A nanobody against a Bacillaceae peptidoglycan hydrolase-like protein

A glutamate on a target helix, hydrogen-bonded by the backbone of the binder's CDR2 loop, marks this site. The target is a Bacillaceae peptidoglycan hydrolase-like protein with a peptidoglycan-binding domain. All complexes here are modelled, and all binding outcomes are predicted rather than measured.

Target: MILRHGDRGKNVEQLQEDLLTLGENLPNYGADGHFGDETEAAVRSFQSRHNLHVDGVVGPETFGQIERLLAADEELYRVQVGAFSTRENAETIEEQLKNDGYDTYIVKG

Starting nanobody: QVQLQESGGGLVQAGGSLRLSCAASGRTSNPHAMGWFRQAPGKEREFVAAIGWWGGITKYVDSVKGRFTISRDNSKNTVYLEMNSLKPEDTAVYYCGASDDRRGSYYNEGKYDYWGQGTQVTVSS

Here is the predicted structure of the unmutated complex.
């Protein structure tokens, strides 16, 4: 997929939202789903800031950098349900949780 | 609009290895990620691993880190899950999913728009 000046639709709107999230500016039209001069300027600014090929065209290289930056903070949230002096006792509780439909694992430490 | 076909499941002894494949066909309008989820009998479908469509970002559930590797072959439009050091608790139906929402979570099955039919992995002790 490649997005460039003149393109429109949901893919363009999502690109514009990503650019705003990543600190670019779309001051006149925002994420309106139309790849115009404002969006091209934001893409060129993004490409320059991240040492990409600066062509104002969003292809695999530019999408890849957007993805890496947006994914950097996504983590799993973990819930520890107990701490036990023997692995056998921990495994007993783990089995009960697995039977209730939870994915579990045991950490020593 | 996207069709997913898993393969590579089977029966293996504990400590063994399998490689799952997920071939994607059709058109995606806004590709984000492909991932593997698994469901054991009587349990909820749970996240295993995901790979980003563009930048190759990989995410894993803690219980498979160091044992499973997700990868992608762009020329074949195929995602693989290499499973090593398999344990009986890895026994499940493994599903391939594809996300067509670039704002979606890698971990949340509700953000995946397309699913394969699943492939059974059975690990005997």
């Amino acid at each position: 997929m490649i997005l460039r000046h003149g393109d429109r639709g949901k893919n363009v709107e999502q690109l514009q939202e990503d650019l705003l999230t990543l600190g670019e500016n779309l001051p006149n039209y925002g994420a309106d789903g139309h790849f115009g001069d404002e969006t091209e300027a934001a893409v060129r600014s993004f490409q320059s800031r991240h040492n990409l090929h600066v062509d104002g065209v969003v292809g695999p290289e530019t999408f890849g950098q957007i993805e890496r930056l947006l994914a950097a903070d996504e983590e799993l949230y973990r819930v520890q349900v107990g701490a036990f002096s023997t692995r056998e006792n921990a495994e007993t509780i783990e089995e009960q949780l697995k039977n209730d439909g939870y994915d579990t694992y045991i950490v020593k430490g | 609009q996207v069709q997913l076909q898993e393969s590579g499941g089977g029966l293996v002894q504990a400590g063994g290895s399998l490689r799952l494949s997920c071939a994607a066909s059709g058109r995606t309008s806004n590709p984000h990620a492909m991932g593997w989820f698994r469901q054991a009998p009587g349990k909820e479908r749970e996240f295993v691993a995901a790979i980003g469509w563009w930048g190759g970002i990989t995410k894993y559930v803690d219980s498979v880190k160091g044992r499973f590797t997700i990868s992608r072959d762009n020329s074949k439009n195929t995602v693989y899950l290499e499973m090593n050091s398999l344990k009986p608790e890895d026994t499940a139906v493994y599903y391939c999913g594809a996300s067509d929402d670039r704002r979606g979570s890698y971990y949340n099955e509700g953000k995946y728009d397309y699913w394969g039919q699943g492939t059974q992995v059975t690990v005997s002790s």

Numbering runs sequentially along each chain, without an antibody scheme. Every replacement is made in the binder, on the best design so far, called the baseline.

CDR3's Y107 rests against target E74, E75 and L76. After Y to R at position 107, does binding go down?

Prediction: No, it stays about level, and the baseline stands. Arginine only grazes E75 and the binder shifts. Its R103 gains a hydrogen bond to target T21, perhaps offsetting lost bonds to target N11, Q14 and D103.

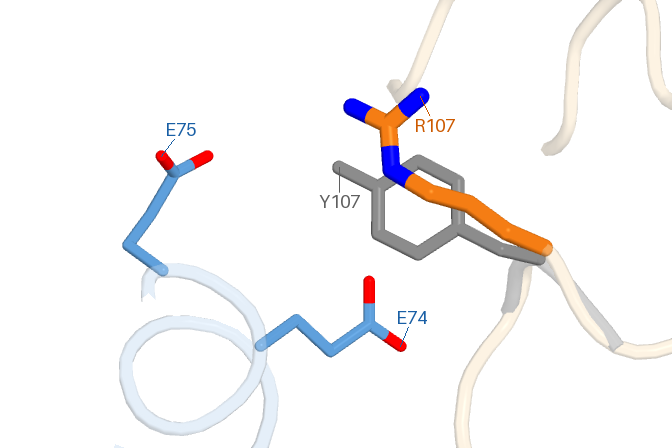
Y to R at position 107, with the old binder overlaid on the new pose, the old side chain gray, the new orange, and target E74 and E75 blue. Only one of the repeated predictions is pictured each time, with dashes for its possible hydrogen bonds; the text goes by what most predictions agree on, which may be fewer bonds.

The backbone of CDR2's G55 hydrogen-bonds to target E67. True or false: G to N at position 55 would boost affinity?

Prediction: False; expected affinity falls. No reliable pose emerges, though asparagine may be too large or polar so near the helix.

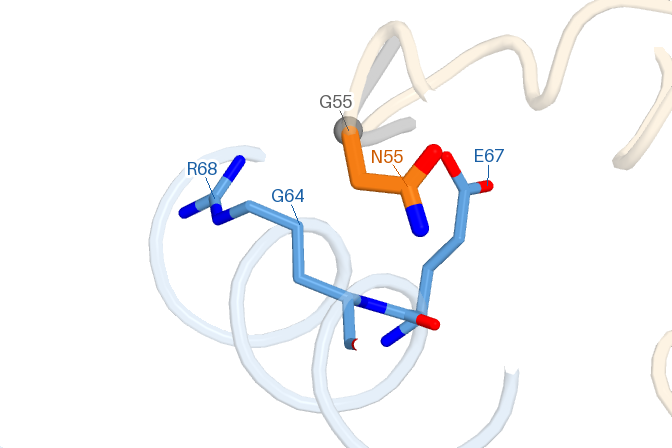
G to N at position 55, overlaid on the earlier pose, with target G64, E67 and R68.

CDR3's R102 forms a salt bridge with target D18 and touches F63. Where does R to Y at position 102 land relative to the baseline?

Prediction: Below it. The variant's placement is uncertain; a rigid ring may fit poorly where a flexible chain lay.

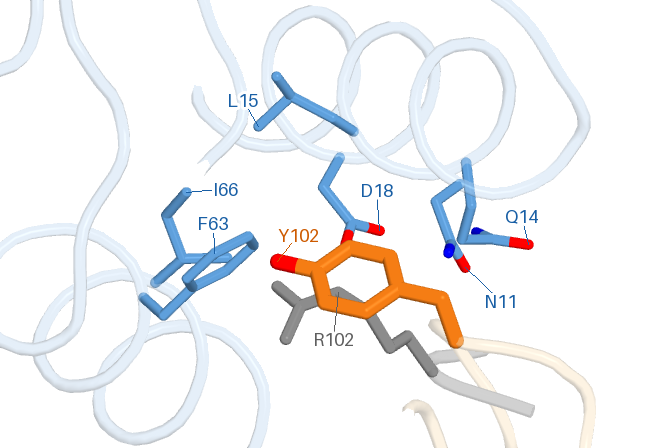
R to Y at position 102, with target Q14, D18, F63 and I66.

Binder W54 covers target M1, P60 and F63, while binder Y106 lies against A71 and E74. Does W to T at position 54, with Y to N at position 106, compromise binding?

Prediction: Yes, it does, and no dependable pose results. Losing aromatic surface is a plausible cause, but the two effects cannot be separated.

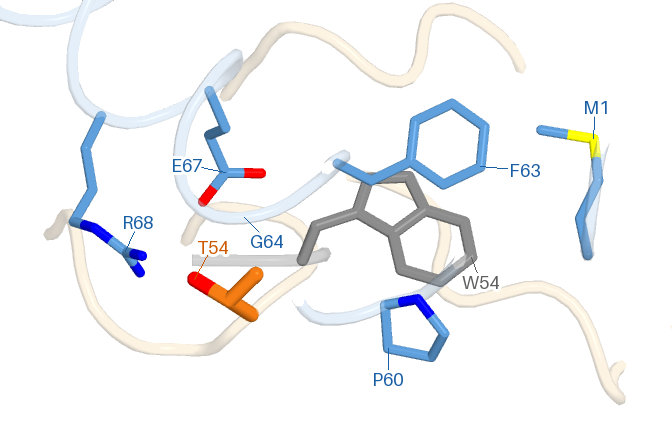
W to T at position 54, overlaid on the earlier pose, with target M1, P60 and F63.

Binder G55 bonds to target E67, and binder R102 pairs with D18. After G to S at position 55 and R to E at position 102, does binding go down?

Prediction: Yes, it goes down, with the pose unresolved. Glutamate might repel D18, although serine could also contribute.

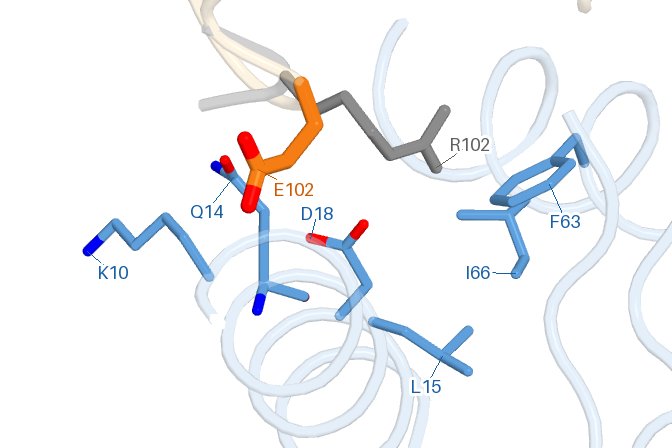
R to E at position 102, overlaid on the earlier pose, with target Q14, D18 and F63.

CDR2's G52 brushes target E67, and binder Y106 meets A71 and E74. True or false: G to R at position 52, with Y to S at position 106, would boost affinity?

Prediction: False; computed affinity drops. Without a trustworthy pose, crowding by arginine and lost tyrosine packing remain guesses.

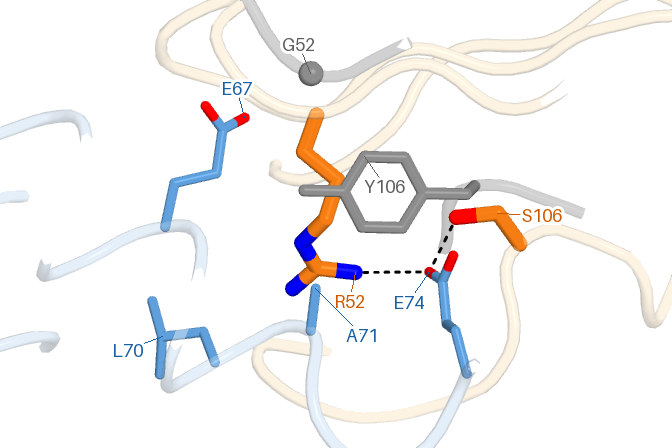
G to R at position 52 and Y to S at position 106, with target E67, A71 and E74.

Binder G55 holds target E67 through its backbone alone. Where does G to A at position 55 land against the baseline?

Prediction: Far above it, and this variant becomes the baseline. Alanine keeps the hydrogen bond and nestles against target G64, E67 and R68. Its methyl group probably fills a shallow space over G64, which has no side chain, where asparagine would be cramped.

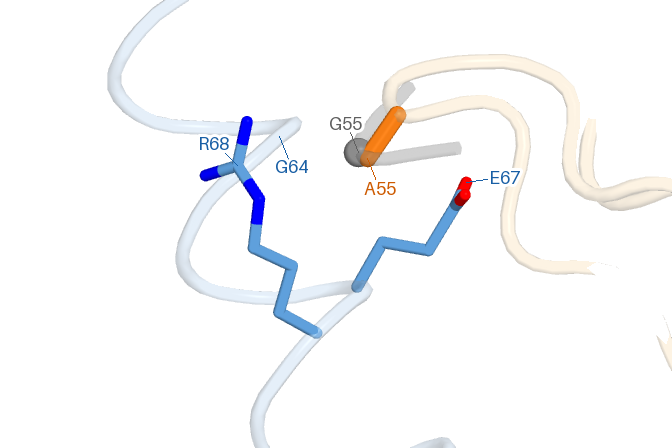
G to A at position 55, with target G64, E67 and R68.

In this baseline, binder R102 only skims target Q14. Does R to M at position 102 compromise binding?

Prediction: No, it is an improvement and is carried forward. Methionine settles against target F63, I66 and E67. A flexible, nonpolar chain seems to suit this patch better than a charge or a ring, despite the loss elsewhere of hydrogen bonds to target N11 and Q14 and of binder Y106's contact with A71.

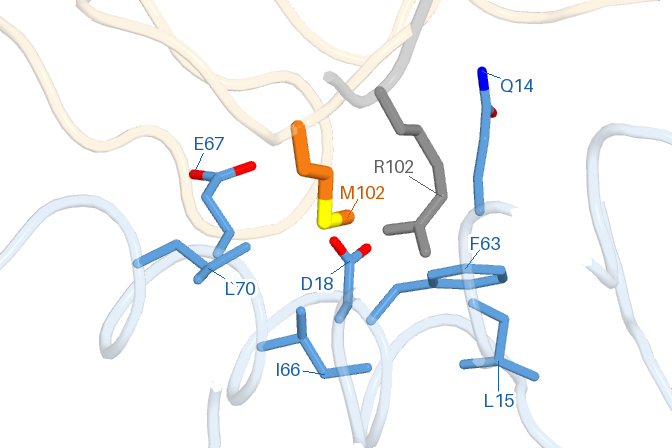
R to M at position 102, with target F63, I66 and E67.

CDR3's D100 has only marginal contact with target Q14. After D to N at position 100, does binding go down?

Prediction: Yes, it weakens. Asparagine touches Q14 just as lightly, so the contacts do not explain the loss.

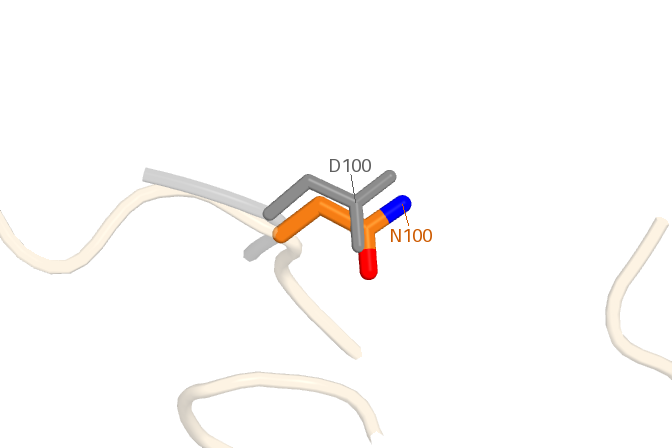
D to N at position 100, with no target residue near enough to draw.

Binder G52 sits just within reach of target E67. True or false: G to N at position 52 would boost affinity?

Prediction: False; modelled affinity falls sharply, and no convincing pose appears. A side chain here may distort the loop around E67, which would also fit the earlier arginine variant.

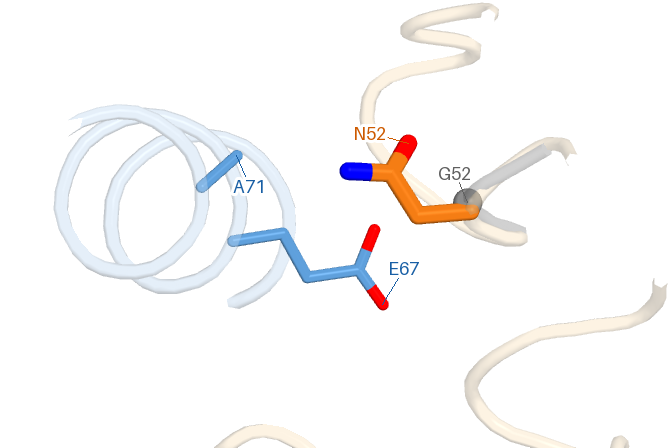
G to N at position 52, with target E67 and A71.

Binder Y106 leans on target E74 and makes a backbone hydrogen bond to it. Where does Y to R at position 106 land against the baseline?

Prediction: Below it. Arginine loses both interactions and merely brushes target E67 and A71, although binder H32 gains contact with M1. The ring's packing apparently matters more than a complementary charge.

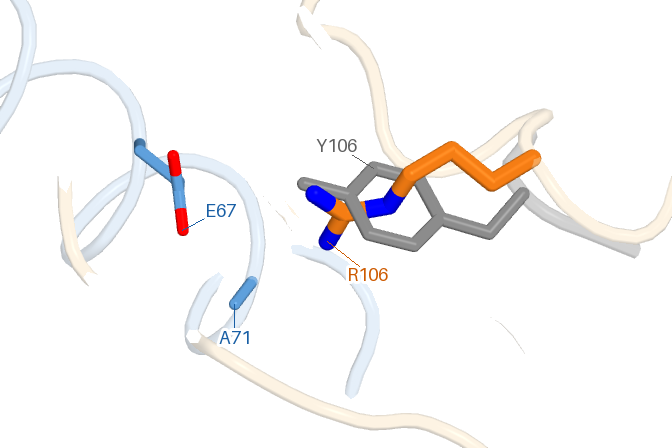
Y to R at position 106, with the old binder overlaid on the new pose, beside target E67 and A71.

CDR2's W54 spans target M1, P60 and F63. Does W to F at position 54 compromise binding?

Prediction: Yes, binding suffers. Phenylalanine touches F63 and E67 and keeps the backbone bond to E67, but loses M1 and P60. The smaller ring probably cannot cover the whole hydrophobic patch.

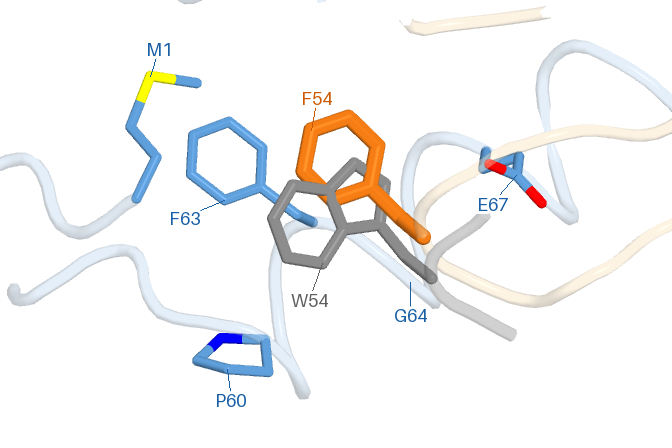
W to F at position 54, with target M1, P60 and F63.

CDR2's I57 lies along target E67, R68 and A71. After I to T at position 57, does binding go down?

Prediction: No, it stays roughly level, so the baseline keeps isoleucine. Threonine retains the backbone bond to E67 and adds a side-chain hydrogen bond, which may balance lost packing against R68.

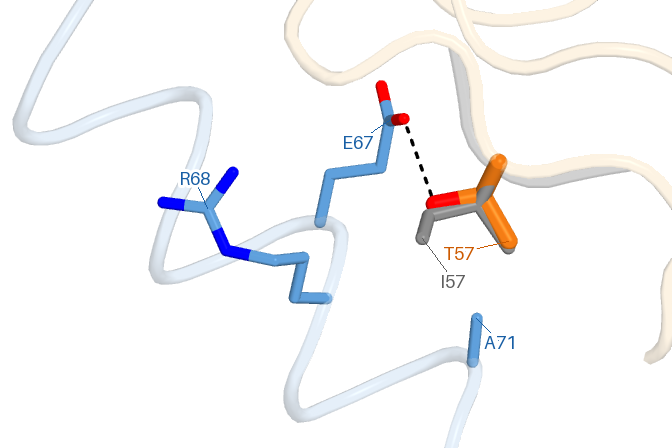
I to T at position 57, with target E67, R68 and A71.

CDR3's S105 hydrogen-bonds to target E74 through backbone and side chain. True or false: S to H at position 105 would boost affinity?

Prediction: False; expected affinity declines. Histidine scarcely reaches E74, though binder Y107 gains a backbone bond to it. The small serine likely lets this part of the loop approach more closely.

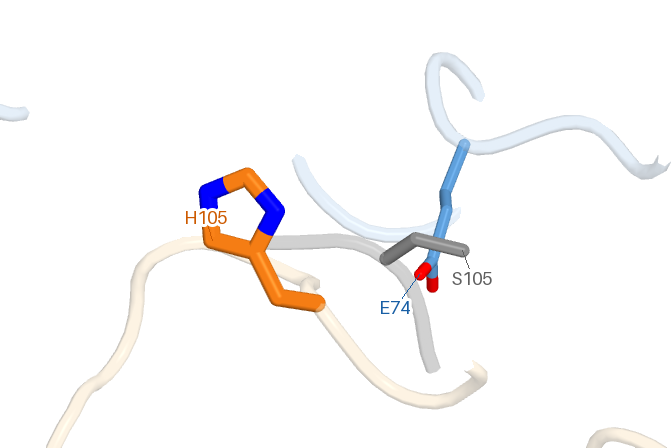
S to H at position 105, with target E74.

CDR3's S99 has no lasting target contact, while binder M102 rests on target F63, I66 and E67. Where does S to T at position 99, with M to R at position 102, land against the baseline?

Prediction: Far below it. Arginine touches target Q14 and F63 and pairs with D18, but leaves I66 and E67; threonine makes no steady contact. This fits the earlier preference for methionine, though threonine may share the blame.

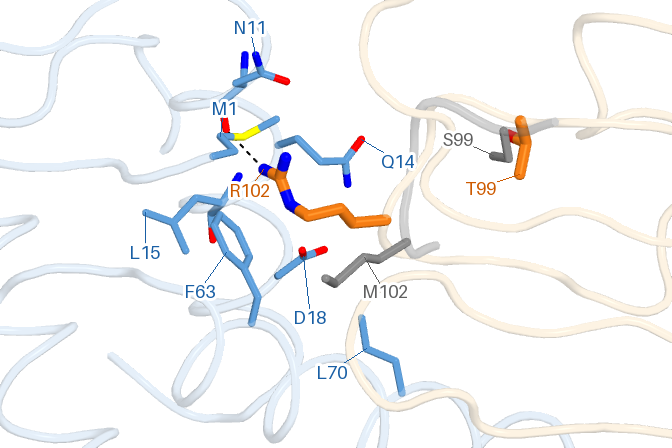
S to T at position 99 and M to R at position 102, with target Q14, D18 and F63.

CDR1's A33 makes no consistent target contact, while binder I57 meets target E67, R68 and A71. Does A to V at position 33, with I to V at position 57, compromise binding?

Prediction: No, it improves binding, and both replacements are kept. V33 stays off the interface and V57 preserves isoleucine's contacts. In CDR3, R103 gains packing against target L70, Y106 regains A71, and Y107 adds a backbone bond to E74. The loops may settle better, but neither replacement can be credited alone.

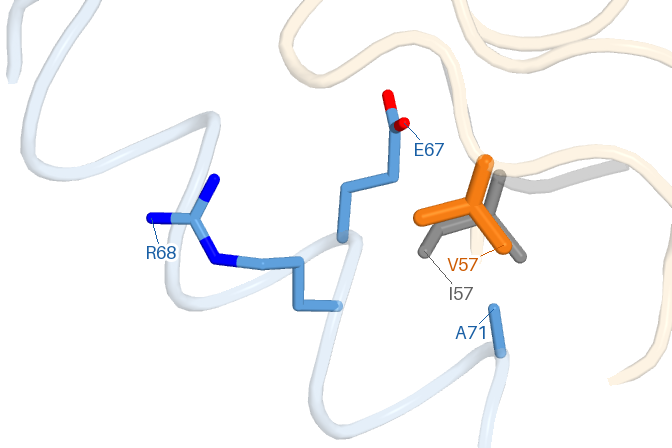
I to V at position 57, with target E67, R68 and A71.

This last variant, carrying V33, A55, V57 and M102, is the best overall. It is predicted to bind far better than the start, with moderate confidence in its modelled interface.

Final design: QVQLQESGGGLVQAGGSLRLSCAASGRTSNPHVMGWFRQAPGKEREFVAAIGWWAGVTKYVDSVKGRFTISRDNSKNTVYLEMNSLKPEDTAVYYCGASDDMRGSYYNEGKYDYWGQGTQVTVSS

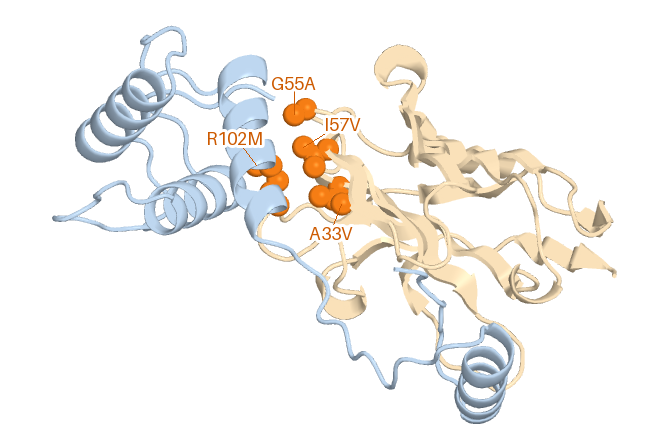
The final complex, with the target pale blue, the binder pale orange, and side chains that differ from the start as orange spheres.

What does this target want from a binder? The predictions favor backbone hydrogen bonds to its glutamates, from binder positions 53 to 57 around E67 and 104 to 107 around E74. In CDR2, they favor glycine at 52, a broad tryptophan at 54, a small alanine at 55 and a branched side chain at 57, where valine does best when accompanied by valine at 33. In CDR3, they favor flexible, nonpolar methionine at 102, serine at 105 and tyrosine at 106, while 107 tolerates arginine.

They disfavor asparagine at 52, 55 or 100, a smaller ring at 54 and histidine at 105. Although the site is rich in acidic residues, arginine at 102 or 106 is predicted to bind less well than an uncharged side chain that fits the surface.